Scientist: This site on ApaG, a Co2+/Mg2+ efflux protein from Flavobacteriales, mixes aromatic and aliphatic side chains with charged ones across strands and loops. How does a helical minibinder of 89 residues cover the greasy parts while satisfying their polar neighbours?

The target is: MESAITSGVKVTVNTRYMQEQSEPGKGAFLFAYDVFITNNNLYPVQLLSRHWIIYDSLFPKREIRGEGVVGEKPIIEPGETFRYQSFCDLHSSIGWMQGEYLFRVDGNQQLLEVTIPKFELMLPEQMN

The starting binder is: SEAEEIIEEAEKIIEEAEAALNKIEAAKGKLSREEIIKHHYELFELQARSVIALYDLAMGIAKGEEREKSEKIYEELSKILEKIRKLLI

Computed backbone of the complex, before any changes:
Amino acid sequence: MESAITSGVKVTVNTRYMQEQSEPGKGAFLFAYDVFITNNNLYPVQLLSRHWIIYDSLFPKREIRGEGVVGEKPIIEPGETFRYQSFCDLHSSIGWMQGEYLFRVDGNQQLLEVTIPKFELMLPEQMN
Amino acid sequence: SEAEEIIEEAEKIIEEAEAALNKIEAAKGKLSREEIIKHHYELFELQARSVIALYDLAMGIAKGEEREKSEKIYEELSKILEKIRKLLI
């Protein structure tokens, strides 16, 4: 679990390896990541876009930009947390993600670049 | 010929990738958890099939015009698969 705070917006990420949807022998590794975004400001903020940098240890890095998250551009009220889950594919058993969200401060049109903390995507080495 | 079979398989992979991309784009990011997982599985299968086809080309089976056509097909497929990956992450 990794966290970062930027301009009063806290981003927390937790990850999970999707063993049943992965095929390691074919270089197919799927990970779930849960994102929690808490607005610690006294004003609402709206998530507008996401920017991901994905490091797949044996392959060139990938860079992804998209509007919103999970088909939404949520407005997060003061003190509220928005949560979503998404998935990332790797062709190596280890990698990591990092990036940024672009937010707009509701009411004054100010833009905030909010850091997504670096988090690792890796197979559990030992389950028991 | 072997080269023609490889090119035909690559074209079929492109058709399947385009169909997946169109379905994902039509959803406008409003895919259920199960749909996202299904599309990731489809992506893995398309990627695996494309790696096999590219390996055969790298072994020198396709030459001249066939090789040039195959490289163009690979570039097109890579663009489609990358668009799918961007929409699923």
């Amino acid at each position: 679990m990794e966290s970062a705070i930027t301009s009063g917006v806290k981003v927390t990420v937790n990850t999970r390896y999707m063993q049943e949807q992965s095929e390691p022998g074919k270089g197919a590794f799927l990970f779930a990541y849960d994102v929690f975004i808490t607005n610690n400001n006294l004003y609402p903020v709206q998530l507008l876009s996401r920017h991901w940098i994905i490091y797949d240890s044996l392959f060139p890095k990938r860079e992804i930009r998209g509007e919103g998250v999970v088909g939404e551009k949520p407005i997060i009220e003061p003190g509220e947390t928005f949560r979503y889950q998404s998935f990332c594919d790797l062709h190596s058993s280890i990698g990591w993600m990092q990036g940024e969200y672009l937010f707009r401060v509701d009411g004054n049109q100010q833009l905030l670049e909010v850091t997504i903390p670096k988090f690792e995507l890796m197979l559990p080495e030992q389950m028991n | 010929s072997e080269a023609e079979e490889i090119i035909e398989e690559a074209e079929k992979i492109i058709e399947e990738a385009e169909a997946a991309l169109n379905k994902i784009e039509a959803a406008k990011g409003k895919l259920s958890r199960e749909e996202i997982i299904k599309h990731h599985y489809e992506l893995f299968e398309l990627q695996a099939r494309s790696v096999i086809a590219l390996y055969d080309l790298a072994m020198g089976i396709a030459k001249g015009e066939e090789r040039e056509k195959s490289e163009k097909i690979y570039e097109e497929l890579s663009k489609i698969l990358e668009k799918i990956r961007k929409l699923l992450i």

Colleague: Every structure and effect we discuss is computed by a model, not measured. At the start, Ile36, Ile37 and His40 on the binder's second helix gather around target Phe87, and binder Phe44 covers target Leu30. The binder's last residue, Ile89, nestles among target Trp52, Ile54, Ile64 and Cys88.

Scientist: How does the binder substitution Ile89→Tyr compare with the start?

Colleague: It probably underperforms. Besides packing, the terminal isoleucine makes a backbone hydrogen bond to target Arg50. With tyrosine, the model cannot place the binder reliably, perhaps because the ring is too bulky for that hydrophobic cluster.

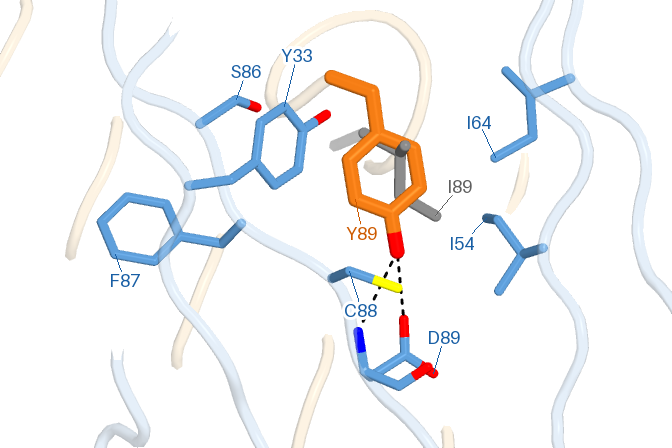
Ile89→Tyr near target Ile54, Ile64 and Cys88, with the old side chain gray, the new one orange and target residues blue. The close-ups each come from a single predicted structure, whose polar contacts are dashed; only those that persist from model to model count as bonds in the text.

Scientist: Does Ile37→Trp improve affinity?

Colleague: No, predicted affinity drops. Isoleucine rests against target Gln21 and Phe87, whereas the tryptophan variant has no dependable placement, so its contacts offer no explanation.

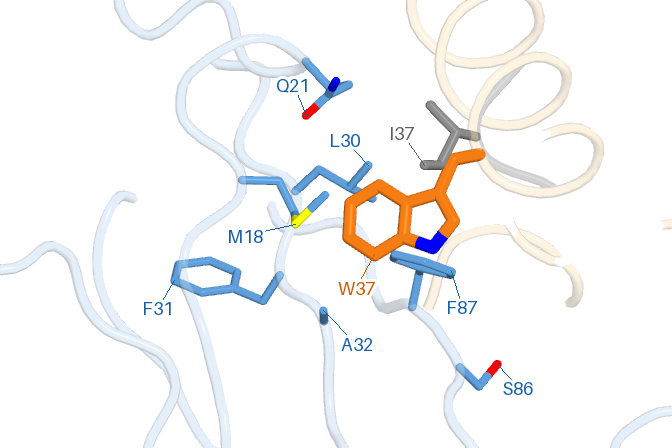
Ile37→Trp laid onto the earlier pose, near target Met18, Gln21 and Phe87.

Scientist: What is the binding outcome of Gln47→Val?

Colleague: A predicted reduction. This second-helix glutamine only grazes target Asp89 and His91, yet valine leaves the docking uncertain. A short, nonpolar side chain may be a poor neighbour for those polar groups.

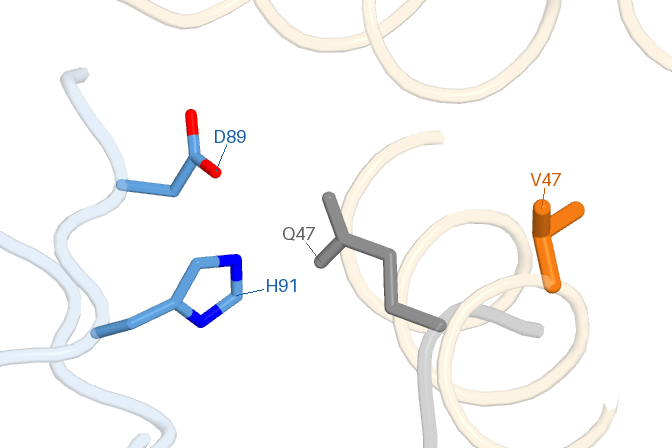
Gln47→Val laid onto the earlier pose, beside target Asp89 and His91.

Scientist: How does Leu43→Phe fare against the running best?

Colleague: It probably falls short. Leucine, also on the second helix, just brushes target Asp89, and no clear binding arrangement emerges with phenylalanine. A larger hydrophobic group presumably offers a carboxylate little.

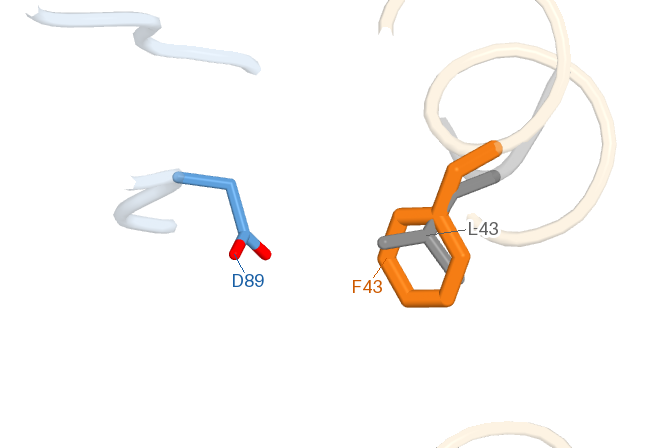
Leu43→Phe laid onto the earlier pose, beside target Asp89.

Scientist: Does His40→Ile strengthen binding?

Colleague: No, binding is expected to weaken. Histidine lies against target Leu30 and Phe87, and with isoleucine the binder's position becomes doubtful. The flat ring may matter more than added hydrophobicity.

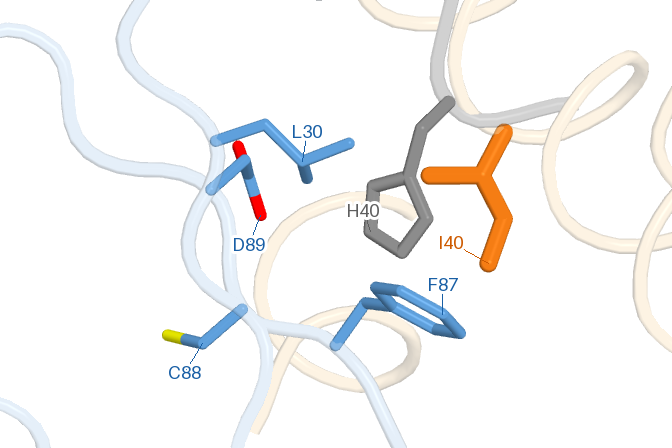
His40→Ile laid onto the earlier pose, near target Leu30 and Phe87.

Scientist: What comes of His40→Leu?

Colleague: A predicted loss, again without a trustworthy placement. Leucine suits helices better than isoleucine does, so their shared result suggests that histidine's shape or polarity is what they lack.

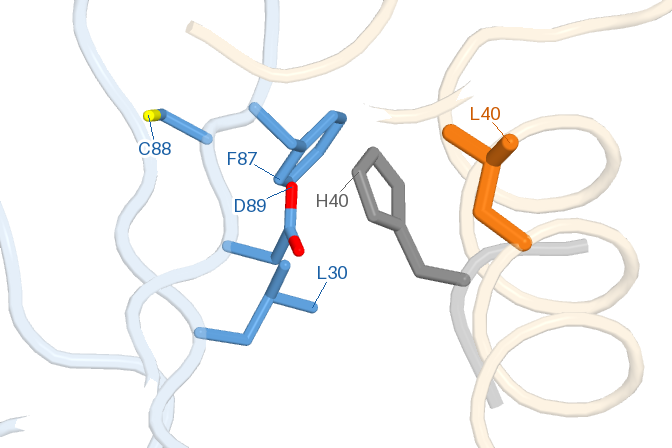
His40→Leu laid onto the earlier pose, near target Leu30, Phe87 and Asp89.

Scientist: Evaluate Ile89→Met against the running best.

Colleague: It probably does worse. Methionine stays hydrophobic, but the fit against target Trp52 and its neighbours gives way to an uncertain arrangement. Together with tyrosine, this suggests a preference for isoleucine's compact, branched shape.

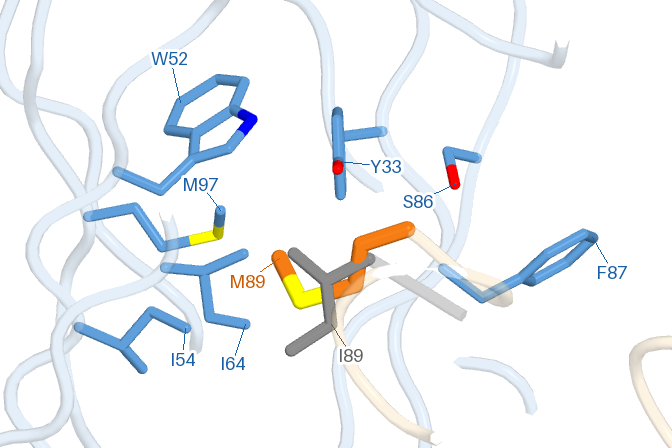
Ile89→Met near target Trp52, Ile54 and Ile64.

Scientist: Does Lys86→Glu raise affinity?

Colleague: Yes, predicted affinity improves, and this becomes the running best. Both side chains lean on target Ile64 from the binder's third helix, so the contacts don't explain the gain. An acid may suit a region that includes target Arg50 and Arg62.

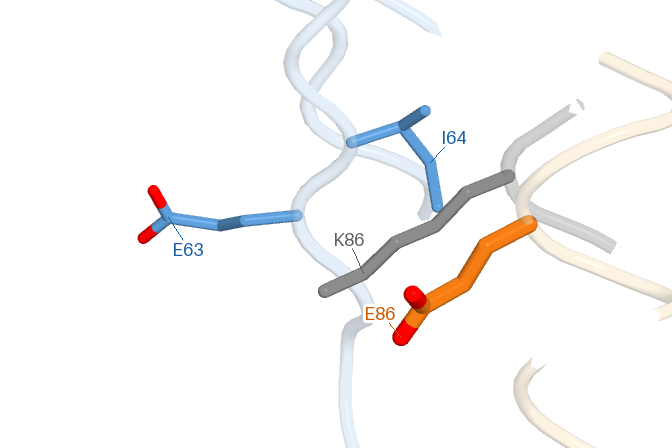
Lys86→Glu beside target Glu63 and Ile64.

Scientist: With Glu86 carried forward, what does Ile89→Gln do?

Colleague: It brings a large predicted reduction, and the binder has no reliable placement. The likely cost is putting a polar amide where isoleucine meets target Trp52, Ile54 and Ile64.

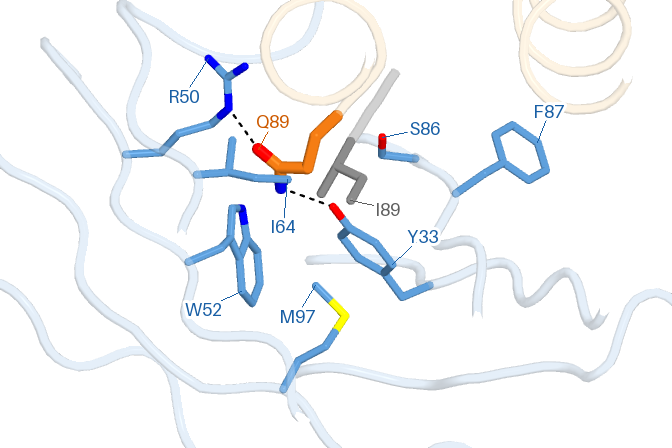
Ile89→Gln near target Arg50, Trp52 and Ile64.

Scientist: How does Leu43→Tyr compare with the running best?

Colleague: It probably underperforms. Leucine's glancing contact with target Asp89 is replaced by an ill-defined complex. Tyrosine adds a hydroxyl that phenylalanine lacks, but both lose, which points to aromatic bulk as the difficulty.

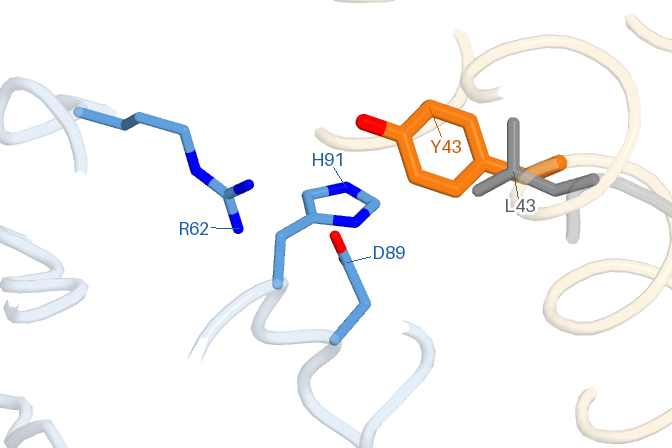
Leu43→Tyr near target Arg62, Asp89 and His91.

Scientist: Does Lys30→Gln improve affinity?

Colleague: No, modelled affinity drops. This binder loop lysine skims target Gly71, while glutamine holds no lasting contact. Neighbouring binder Gly29 loses its backbone hydrogen bond with that glycine, and a new one from binder Glu86's backbone to target Arg50 apparently fails to compensate.

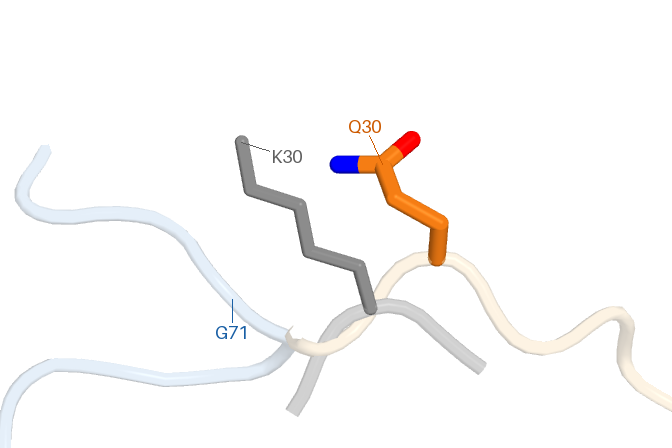
Lys30→Gln beside target Gly71.

Scientist: What is the outcome of Ile37→Trp on the running best?

Colleague: A large predicted improvement, and it is carried forward with Glu86. The binder shifts, and tryptophan lies against target Tyr84, whereas isoleucine meets target Gln21 and Phe87. Binder Arg33 trades its hydrogen bond to target Gln85 for a salt bridge with target Glu72, and escapes the like charge of target Arg16. Binder His40 gains packing with target Val70, and binder Tyr41 hydrogen bonds to target Gln21, although binder Gly29 loses its backbone bond.

The same substitution loses in the second round, where the only difference is lysine at binder position 86. Its benefit therefore seems to depend on that background and on the whole interface resettling.

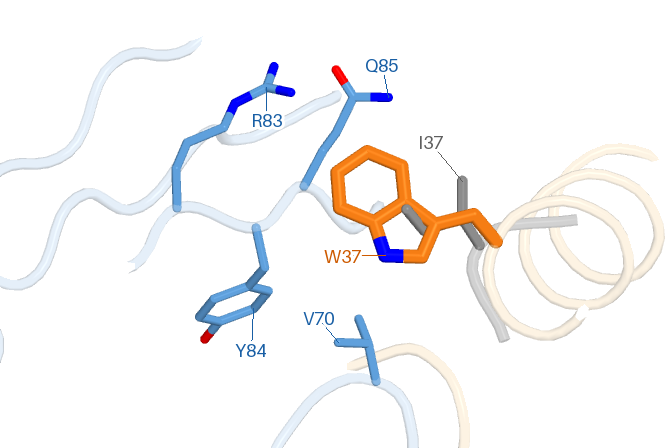
Ile37→Trp with the old binder laid onto the new pose, near target Val70, Tyr84 and Gln85.

Scientist: Evaluate Gln47→Leu against that design.

Colleague: It probably does far worse. In the running best, glutamine touches target Leu30 and hydrogen bonds to target Asp89. Leucine cannot make that bond and keeps no stable contact. The binder moves, and its Trp37, His40 and Tyr41 lose their newly gained contacts. Fresh packing by binder Phe44 and Leu88 seems a poor exchange.

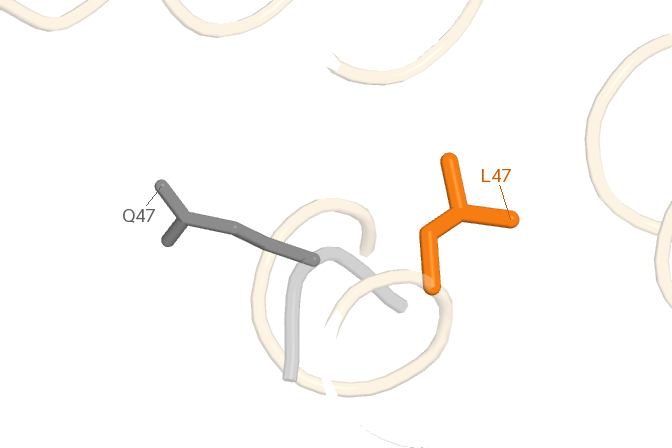
Gln47→Leu with the old binder laid onto the new pose and no target residue close enough to draw.

Scientist: Does Phe44→Leu tighten binding?

Colleague: No, computed affinity falls. Phenylalanine now spans target Met18, Gln21, Leu30 and Phe87, and leucine no longer reaches the methionine. Binder Tyr41 loses its hydrogen bond and binder Ile52 leaves target Ala28, though binder Trp37 picks up target Gln85. The broad ring seems to fill this patch better.

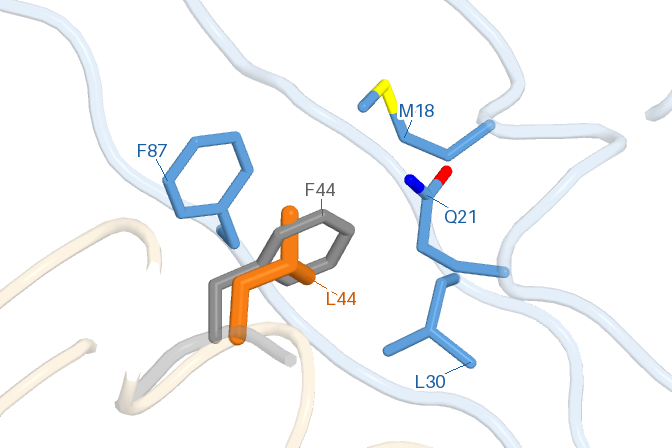
Phe44→Leu among target Met18, Gln21, Leu30 and Phe87.

Scientist: What does Glu65→Lys do to binding?

Colleague: No meaningful shift is predicted, so the running best stands. Neither residue engages the target consistently from this binder loop, which may be why reversing the charge matters so little. Binder Trp37 adds contact with target Gln85, to no evident benefit.

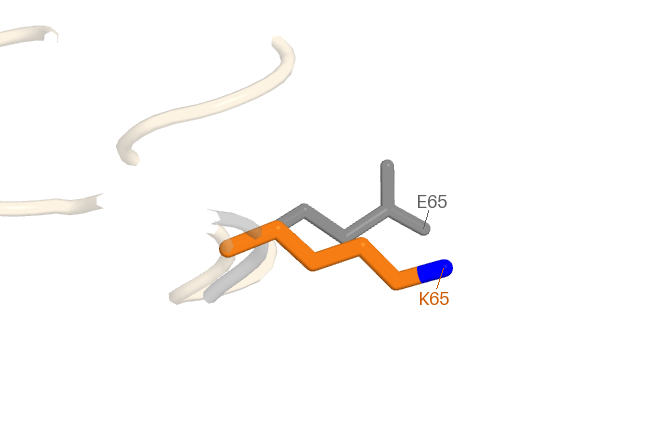
Glu65→Lys, with no target residue close enough to draw.

Scientist: How does Glu82→Arg compare?

Colleague: It probably matches the running best and is not kept. The third-helix glutamate scarcely reaches target Ile64, and arginine finds no regular partner. Binder Trp37 loses its packing with target Tyr84 without apparent cost, which cautions against crediting that contact alone for tryptophan's gain.

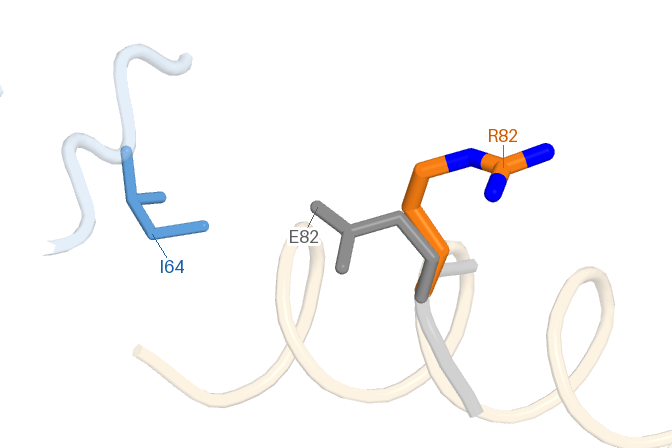
Glu82→Arg near target Ile64.

Scientist: Does Glu86→Trp improve affinity?

Colleague: No, predicted affinity is steady, and glutamate stays. The backbone at this position hydrogen bonds to target Arg50 with either residue. Tryptophan adds a hydrogen bond to the backbone of target Arg65 and rests on target Gly66, with no net gain. A negative charge thus appears dispensable here in this pose.

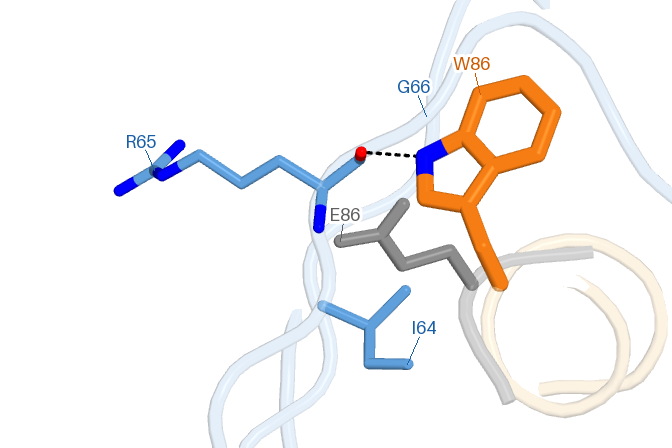
Glu86→Trp near target Ile64, Arg65 and Gly66.

Scientist: What is the binding outcome of Leu88→Gln?

Colleague: No appreciable change is expected, so leucine remains. This third-helix position keeps its backbone hydrogen bond to target Ser86 and adds others to target Tyr33 and Phe87, while binder Gln47 loses packing against target Asp89. Those bonds use the binder's main chain, which may explain the tolerance for a different side chain.

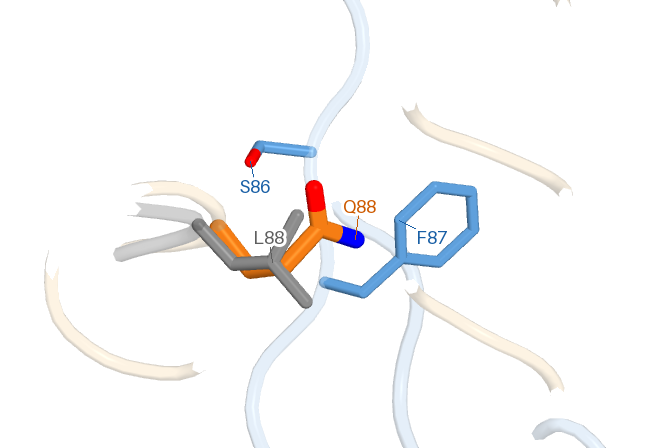
Leu88→Gln beside target Ser86 and Phe87.

Scientist: How does Ile36→Trp fare against the running best?

Colleague: It probably comes out level and is not adopted. Isoleucine now only brushes target Val70. Tryptophan covers target Val70 and Gly71 and hydrogen bonds to the valine's backbone, but binder His40 loses contact with that valine, so the changes may cancel.

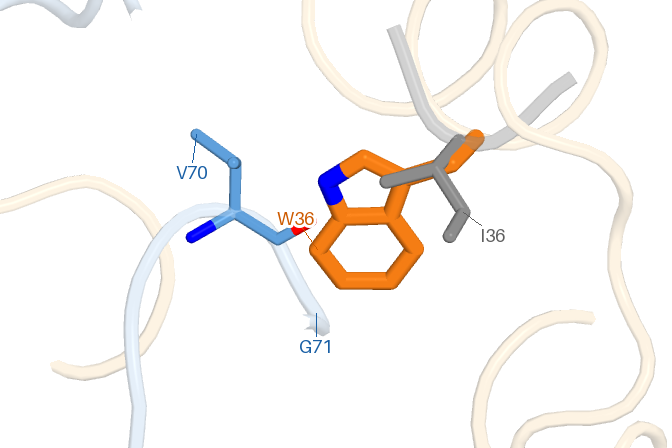
Ile36→Trp beside target Val70 and Gly71.

Scientist: Which design is best overall?

Colleague: The one with Ile37→Trp + Lys86→Glu. It is predicted to bind far better than the start, with a confidently modelled interface.

Its sequence is: SEAEEIIEEAEKIIEEAEAALNKIEAAKGKLSREEIWKHHYELFELQARSVIALYDLAMGIAKGEEREKSEKIYEELSKILEKIRELLI

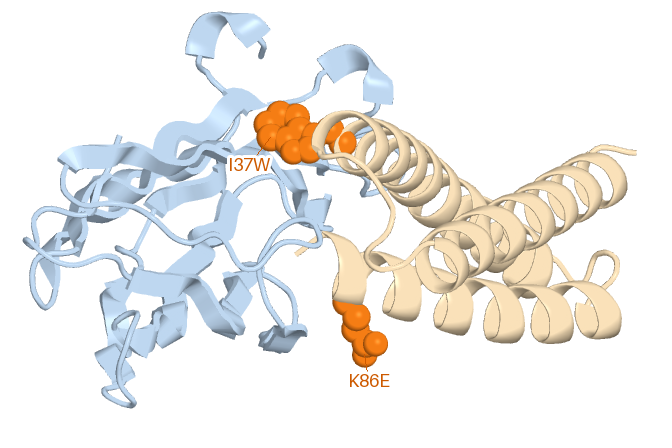
The whole final complex, with the target pale blue, the binder pale orange and the side chains from Ile37→Trp + Lys86→Glu as orange spheres.

Scientist: What does this target want from a binder?

Colleague: The predictions favor a second helix that combines rings with well-placed polar groups. Binder Phe44 covers the patch around target Leu30 and Phe87, Trp37 lies by target Tyr84, and His40 meets target Val70 and hydrogen bonds to target Ser86. Binder Gln47 supplies an amide for target Asp89. Salt bridges from binder Arg33, Asp56 and Arg85 to target Glu72, Lys26 and Asp89, respectively, accompany these, though no round tests them directly.

At the binder's tail, they favor compact, branched Ile89 against target Trp52, Ile54 and Ile64, with the nearby backbone free to hydrogen bond. Binder position 86 does better with glutamate than lysine, and accepts tryptophan in the final pose.

They disfavor aliphatic replacements at binder positions 40 and 47, leucine at 44, and aromatic, flexible or polar residues at 89. Rings at 43 also lose, although 40, 43 and 89 are varied only in the earlier pose. Extra contacts at 36, 86 and 88 bring no predicted gain, and Trp37 is favored alongside Glu86 but not Lys86, so each substitution needs judging in the design that carries it.